Side-chain changes in a minibinder against a DUF3168 protein

The target was a DUF3168 domain-containing protein, or possibly a single domain of it. Its binding site combined a helical surface with neighboring strands and loops.

Target sequence: MTVREELYNAIKRHLSDIPMIKHIDLWNHNVEFIEQETAWGRPAVFIEFAPIQWNPVVHGLEYRGAVTVNLHVVTDWTAESNVEQFQLLHRIHRVLANMEGGTFGEFDLAASATNHNHEEIVENIETYTCVGIRSLDK

Starting binder sequence: SEEIREARRAFMEFYYDMFKDFMERVLERNGGDFDLNEEEKEEFAAMSAEFEERKAYFKEAMAAS

In silico complex, binder last:
């Protein structure tokens, strides 16, 4: 199993423990379609994998890389959602922090940012990092 | 207009930070819980009323320009 596949499955599994999240998917610039009556509900979380730089170890039998995952947490721009978004970000951190798997470890929050260029939504971008392992022997 | 767009962005950033700071204070007081006490409920209601008024203003201003 690749690190991105294992991370996607693990993130989606842990986030499913947060009932307020209505939609979880891969990031594909999804917020660009909000005004065209998107099929997904809010709060939503979109999972984006940044490029990974792989470094060979163990005579090229194993590769290690710094993995960056951007979670696009999308909520409505309303008084209630403006407070609930911070509860959601906190709950997300609690369920994802120190997550481990066969292909990754040391998964935790590294950065937070907000995109204020939307009219009807708020996009919080929560950046998580971990160490990823890719093995050629299996 | 460009002036109205910039004012709206400043409005969004100001209230985002204000709600963030409010919730950070709640979490700090309450040991990580989001349950508001009575003073915090009153503060939130006041913040929400001002926010909704300003949002309605900018929605009308953007539609008119």
């Amino acid at each position: 199993m690749t690190v991105r596949e294992e991370l996607y499955n693990a993130i989606k599994r842990h986030l499913s423990d947060i009932p307020m999240i209505k939609h979880i998917d891969l990031w594909n610039h999804n917020v660009e379609f909000i005004e065209q009556e998107t099929a997904w509900g809010r709060p939503a979380v979109f999972i984006e994998f940044a490029p990974i730089q792989w470094n060979p170890v163990v005579h090229g039998l194993e590769y290690r890389g710094a993995v960056t995952v951007n979670l696009h947490v999308v909520t409505d721009w309303t008084a209630e959602s403006n407070v609930e978004q911070f509860q959601l970000l906190h709950r997300i951190h609690r369920v994802l922090a120190n997550m481990e798997g066969g292909t990754f470890g040391e998964f935790d929050l590294a950065a937070s940012a907000t995109n204020h260029n939307h009219e009807e939504i708020v996009e919080n971008i929560e950046t998580y990092t971990c160490v990823g392992i890719r093995s050629l022997d299996k | 207009s460009e002036e109205i767009r910039e004012a709206r962005r400043a409005f969004m950033e100001f209230y985002y930070d204000m709600f963030k700071d409010f919730m950070e204070r709640v979490l700090e007081r309450n040991g990580g819980d989001f349950d508001l006490n009575e003073e915090e409920k009153e503060e939130f209601a006041a913040m929400s009323a001002e926010f909704e008024e300003r949002k309605a203003y900018f929605k009308e201003a953007m539609a008119a320009s």

The 65-residue binder met the site with two helices and the loop between them, facing target residues from W77 to H90 and from T114 to N124. All structures and effects described here were computed, and none was measured in a binding experiment. Each step began from the best design so far, and its changes were carried forward only if predicted affinity increased.

Step 1. Binder helix 1 received two changes, R to A at position 8 and M to I at position 12. R8 had rested against target E119, and M12 against target W77. The pair was predicted to weaken binding. The binder could not be placed reliably, so there were no new contacts to interpret, and neither change could be blamed alone.

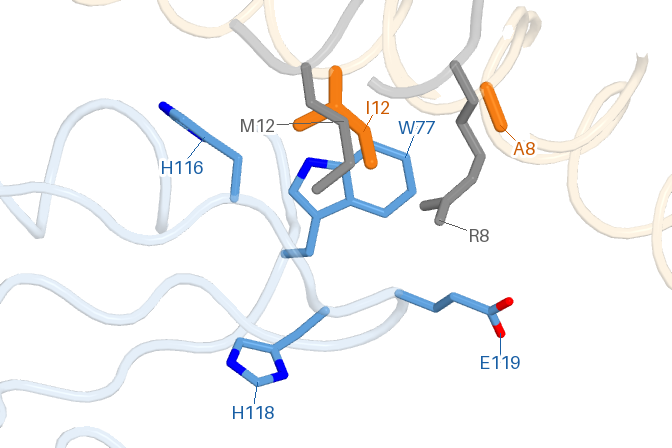
R to A at position 8 and M to I at position 12, with old side chains in gray, new ones in orange, and target W77, H116, H118 and E119 in blue. Here and below, any dashes link polar atoms that lie close in one sampled model; the description keeps to bonds found in a majority of the models.

Step 2. The change was Y to K at position 16, in helix 1. The tyrosine had nestled among target Q85, F86, H116 and V122 and hydrogen-bonded to target T114 and N124. Predicted affinity decreased, and the bound arrangement became uncertain. A flexible, charged lysine probably could replace neither the ring's broad surface nor its precisely held hydroxyl.

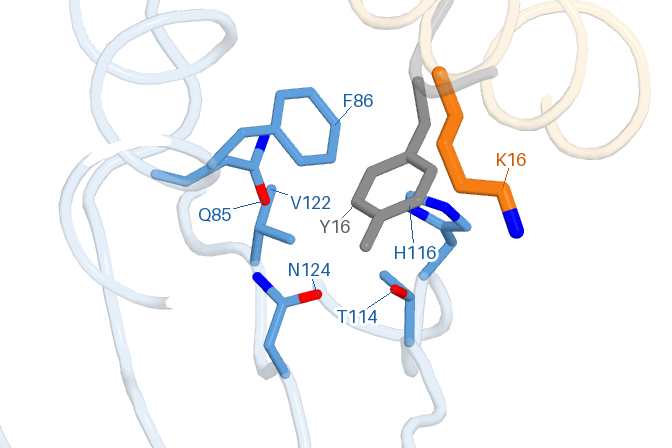
Y to K at position 16, with target Q85, F86, T114, H116, V122 and N124.

Step 3. In helix 2, F to L at position 44 replaced a ring that lay against target V83. This was predicted to strengthen binding, and L44 was carried forward. Leucine kept the V83 contact, while binder F51 gained one with target N82. The smaller side chain may have let the helix settle more comfortably against the target.

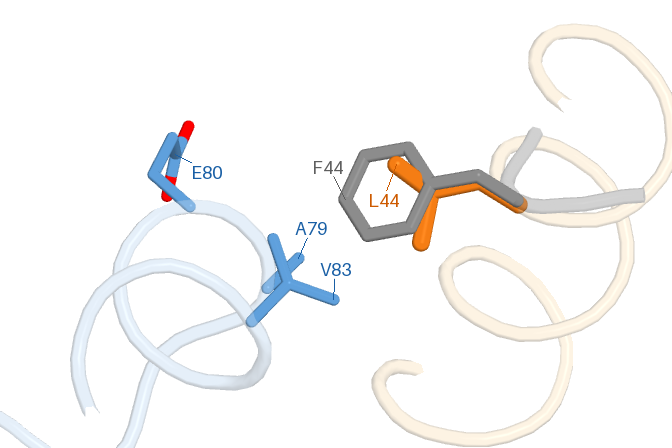
F to L at position 44, with target A79, E80 and V83.

Step 4. K to N at position 20 altered a helix 1 residue that leaned on target F86. Predicted affinity decreased relative to the best design so far. Asparagine still reached F86, so the contacts alone did not explain the loss. Possibly lysine's long hydrocarbon stem covered the aromatic ring better than a short, polar amide did.

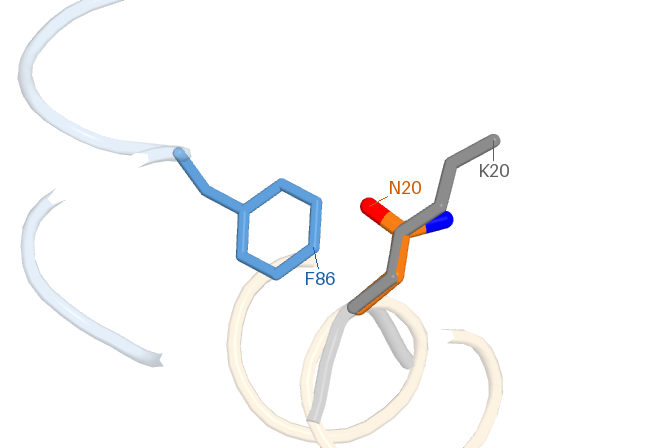
K to N at position 20, beside target F86.

Step 5. This step combined F to I at position 11 with F to W at position 19, both in helix 1. F11 had touched target W77, and F19 target N82 and V83. Together they were predicted to diminish binding, and no dependable complex emerged. Losing a ring beside W77 or crowding the surface at V83 could each have been responsible.

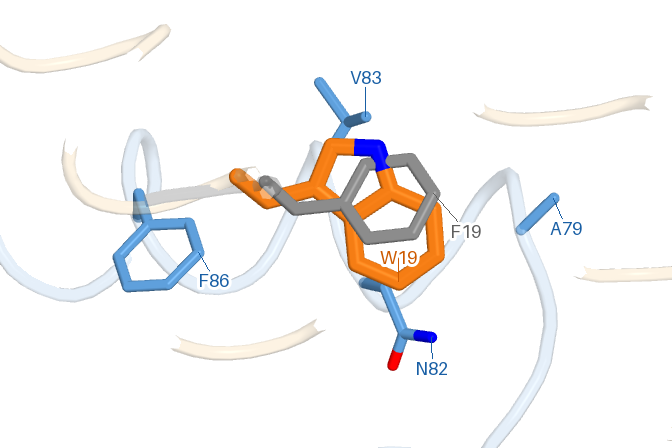
F to W at position 19, with target A79, N82, V83 and F86.

Step 6. The change R to T at position 9 removed a helix 1 arginine that hydrogen-bonded to target N117 in the best design so far. Predicted affinity stayed about the same, and R9 remained. Threonine made no lasting contact with the target, suggesting that the bond contributed little, as is common for polar contacts that compete with water.

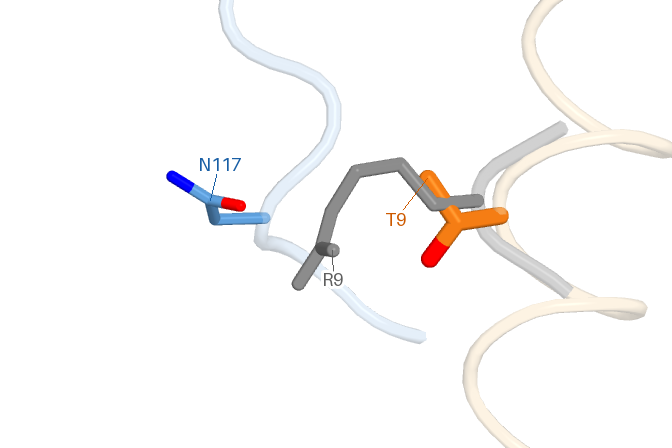
R to T at position 9, with target N117.

Step 7. In helix 2, F to Q at position 51 replaced a ring spanning target W77, T78, A79 and N82. The change was predicted to weaken binding. Glutamine still touched W77 and formed a hydrogen bond to N82, but gave up T78 and A79. Target V83 also exchanged its contact with binder F19 for one with binder F22. The new hydrogen bond apparently did not repay the lost nonpolar coverage.

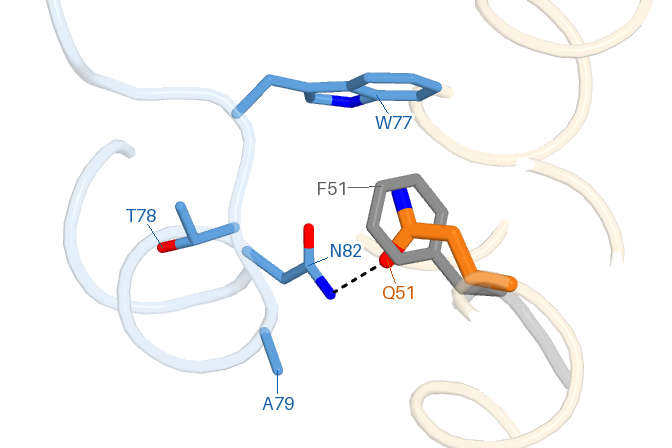
F to Q at position 51, with target W77, T78, A79 and N82.

Step 8. L to K at position 44 revisited the helix 2 contact with target V83. Predicted affinity was essentially unchanged, so leucine stayed. Lysine also lay against V83, presumably through its hydrocarbon stem. The position seemed to prefer an aliphatic chain to the original ring, while tolerating a charged tip.

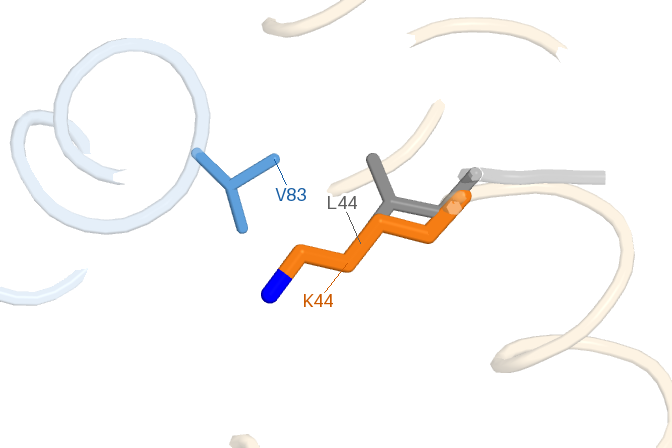
L to K at position 44, beside target V83.

Step 9. Two changes were made a turn apart in helix 1, K to I at position 20 and M to A at position 23. Both old residues had contacted target F86, and M23 also met target V83. Predicted affinity decreased sharply, and the binder had no trustworthy placement. Shortening both side chains may have uncovered this hydrophobic patch, though their separate shares were unknown.

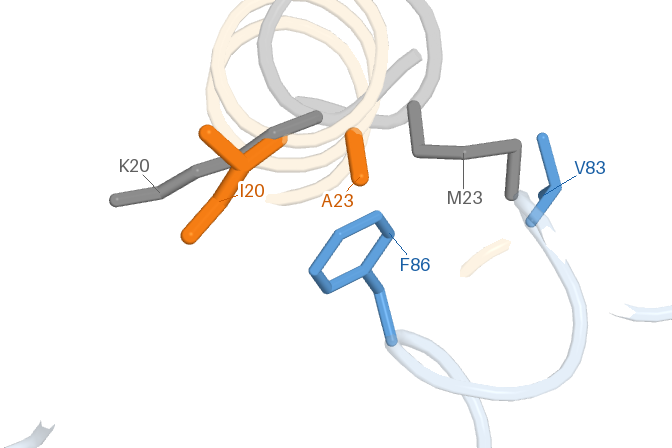
K to I at position 20 and M to A at position 23, with target V83 and F86.

Step 10. R to Q at position 8 shortened a helix 1 residue that lay along target E119 and hydrogen-bonded to its backbone. There was little effect on predicted affinity, and R8 was retained. Glutamine only grazed E119, so that contact appeared dispensable in this design. This hinted that position 12 mattered in step 1, although glutamine was not a direct test of alanine.

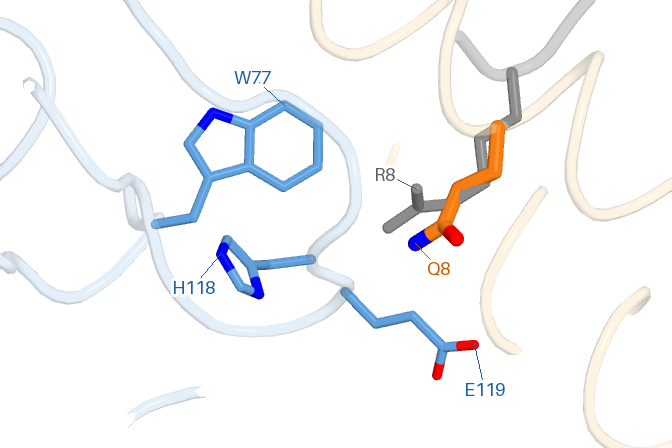
R to Q at position 8, with target W77, H118 and E119.

Step 11. In the binder's loop, F to H at position 34 altered a ring that sat against target F86, Q87 and H90. Histidine was predicted to diminish binding. It held on to Q87 and H90 but lost F86. The smaller, more polar ring was probably a poorer match for this partly aromatic surface.

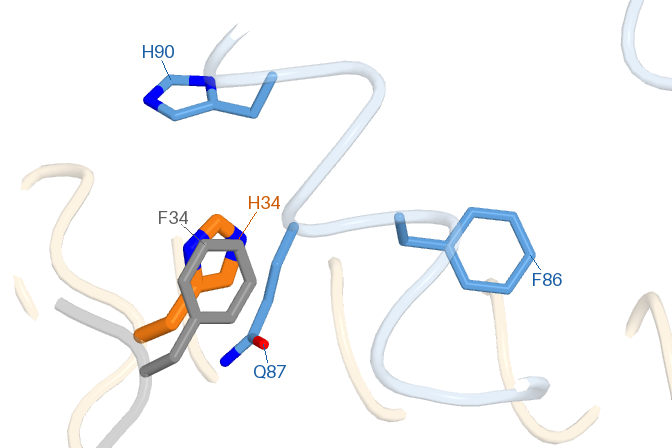
F to H at position 34, with target F86, Q87 and H90.

Step 12. Also in the loop, G to I at position 32 added a side chain where glycine had just brushed target R94. Predicted affinity hardly moved, and glycine was kept. Yet isoleucine contacted target H90, R91 and R94, its backbone hydrogen-bonded to target Q87, and binder D33 gained a salt bridge with R91. These contacts did not explain the outcome; perhaps strain from replacing a loop glycine offset them.

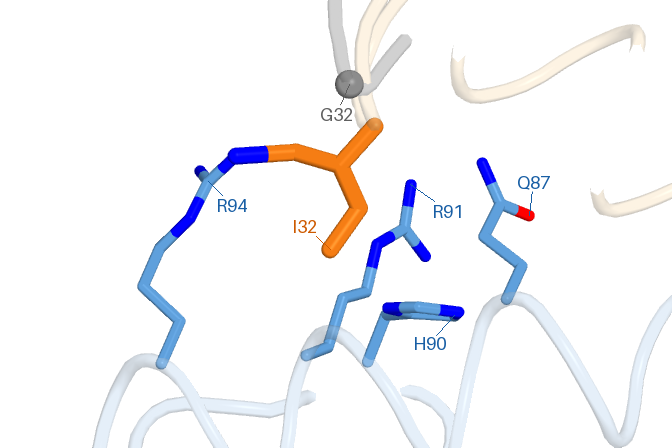
G to I at position 32, with the old binder overlaid on the new pose near target Q87, H90, R91 and R94.

Step 13. Y to R at position 16 replaced the helix 1 tyrosine that linked target Q85 and F86 with T114, H116, V122 and N124. This was predicted to weaken binding greatly, and no reliable bound structure was obtained. Arginine offered a flat end group and hydrogen-bond donors, but like lysine it was charged and flexible. The pocket seemed to need a neutral aromatic ring.

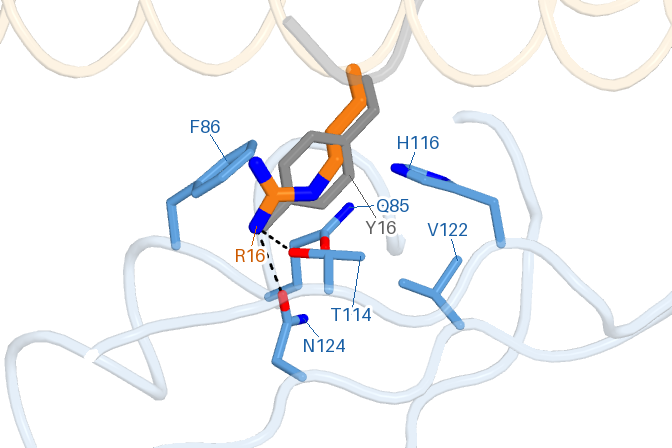
Y to R at position 16, with target Q85, F86, T114, H116, V122 and N124.

Step 14. F to Y at position 19, in helix 1, was paired with E to I at position 52, in helix 2. F19 had touched target N82 and V83, while E52 had touched target A79 and hydrogen-bonded to its backbone. The pair was predicted to boost binding, and both changes were carried forward. Y19 kept the same partners, I52 met A79 without the hydrogen bond, and binder F51 lost contact with N82. Isoleucine may have suited the nonpolar alanine, or tyrosine the polar edge at N82, but neither change was tested alone.

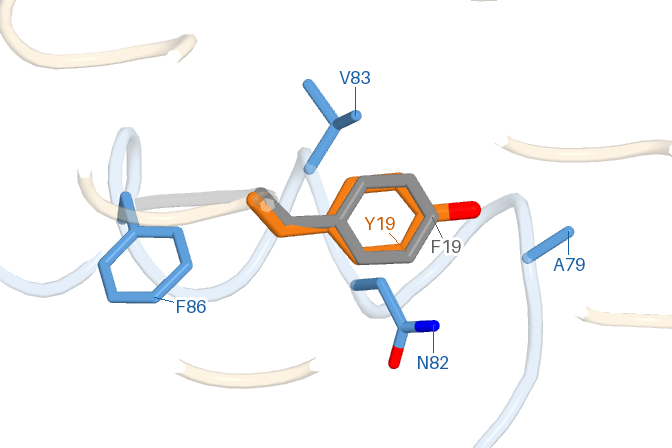
F to Y at position 19, with target A79, N82, V83 and F86.

Step 15. The changes were M to E at position 12, in helix 1, and F to L at position 51, in helix 2. Both old residues had bordered target W77, and F51 also covered target T78 and A79. A large decrease in predicted affinity followed, leaving the binder's position unresolved. A carboxylate near W77 and reduced coverage by leucine were both plausible causes.

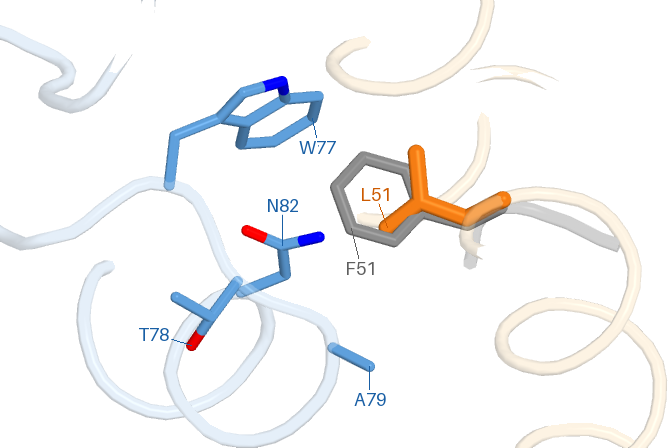
F to L at position 51, with target W77, T78, A79 and N82.

Step 16. M to K at position 12 changed only the helix 1 methionine beside target W77. Predicted affinity increased markedly, and K12 joined the best design so far. Lysine preserved the W77 contact and added hydrogen bonds to the backbone of target H118 and I121. Binder R8 also gained contact with W77 and a salt bridge with target E120. Lysine's stem probably stood in for methionine while its amine reached backbone carbonyls, which neither the isoleucine nor the glutamate side chain could have donated hydrogen bonds to.

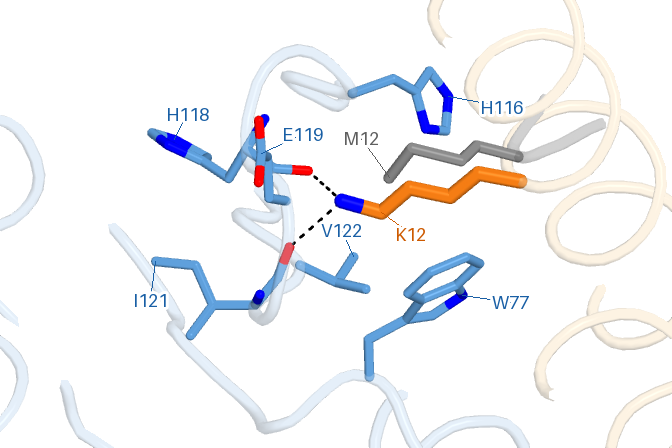
M to K at position 12, with target W77, H116, H118, E119, I121 and V122.

Step 17. R to D at position 9, in helix 1, came with F to Y at position 34, in the loop. R9 had hydrogen-bonded to target N117, and F34 now rested on target Q87 and H90. The combination was predicted to weaken binding. Y34 kept those neighbors, but D9 found no stable partner. Binder R8 traded its bonds to the target's E119 backbone and E120 for a salt bridge with E119. Since threonine had been tolerated at position 9, negative charge near this acidic loop was a likelier cause than the missing N117 bond, though Y34 may have contributed.

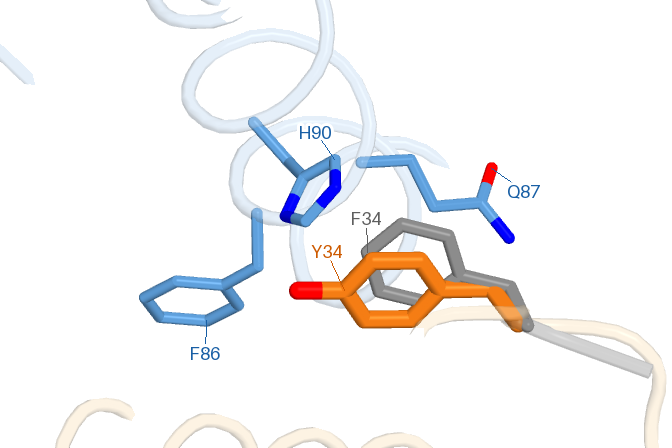
F to Y at position 34, with target F86, Q87 and H90.

Step 18. Near the start of helix 1, R to G at position 5 replaced an arginine that formed a salt bridge with target E119. Predicted affinity decreased. Glycine made no persistent contact, and binder R8 lost its hold on target W77, the E119 backbone and E120. New contacts joined binder K12, Y15 and K59 to target H116, W77 and E120, respectively. These apparently could not offset the lost arginine interactions and glycine's tendency to loosen a helix.

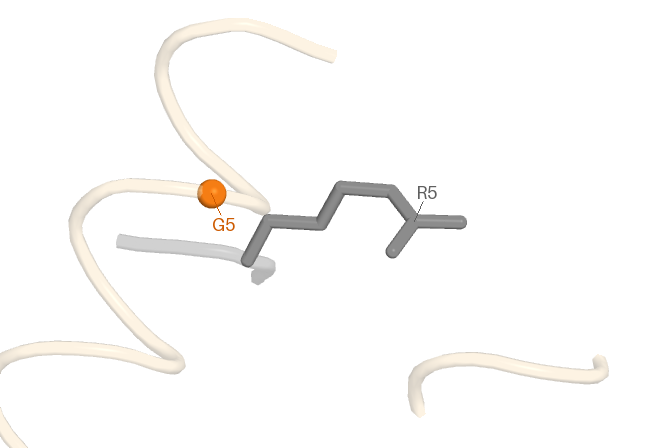
R to G at position 5, with the old binder overlaid on the new pose and no target residue near enough to be drawn.

The best design overall came from step 16 and was predicted to bind far more strongly than the start. It carried M to K at position 12, F to Y at position 19, F to L at position 44 and E to I at position 52.

Final binder sequence: SEEIREARRAFKEFYYDMYKDFMERVLERNGGDFDLNEEEKEELAAMSAEFIERKAYFKEAMAAS

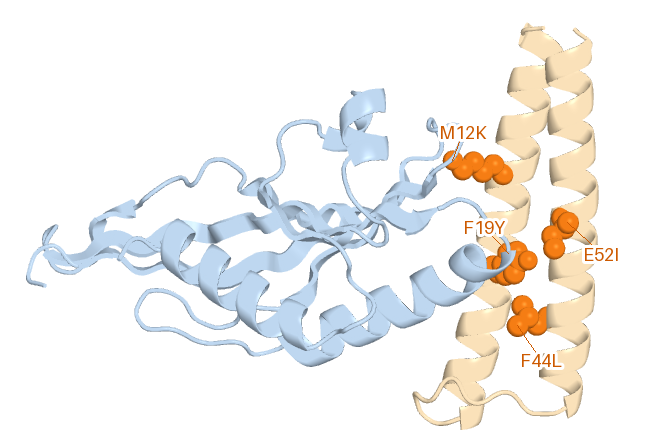
The final complex, with the target in pale blue, the binder in pale orange, and side chains that differ from the start as orange spheres.

For this target, the predictions favored a binder anchored by tyrosine at position 16, hydrogen-bonded to target T114 and N124. Around it they favored hydrocarbon coverage of target V83 and F86, supplied by long side chains at binder positions 20 and 23 and an aliphatic one at 44. Phenylalanine was preferred at 34, against target Q87 and H90, and at 51, across target W77 to A79. Binder Y19 and I52 were favored as a pair.

Toward the target's acidic loop, the predictions favored lysine at binder position 12, lying against target W77 and bonding to the loop's backbone, along with arginine at 5. Binder positions 8, 9 and 32 tolerated the neutral replacements tried singly, before K12 was present. The predictions argued against positive charge at 16, smaller polar residues at 20, 34 or 51, and glycine at 5. Less certainly, because the evidence came from paired changes, they also argued against acidic residues at 9 or 12.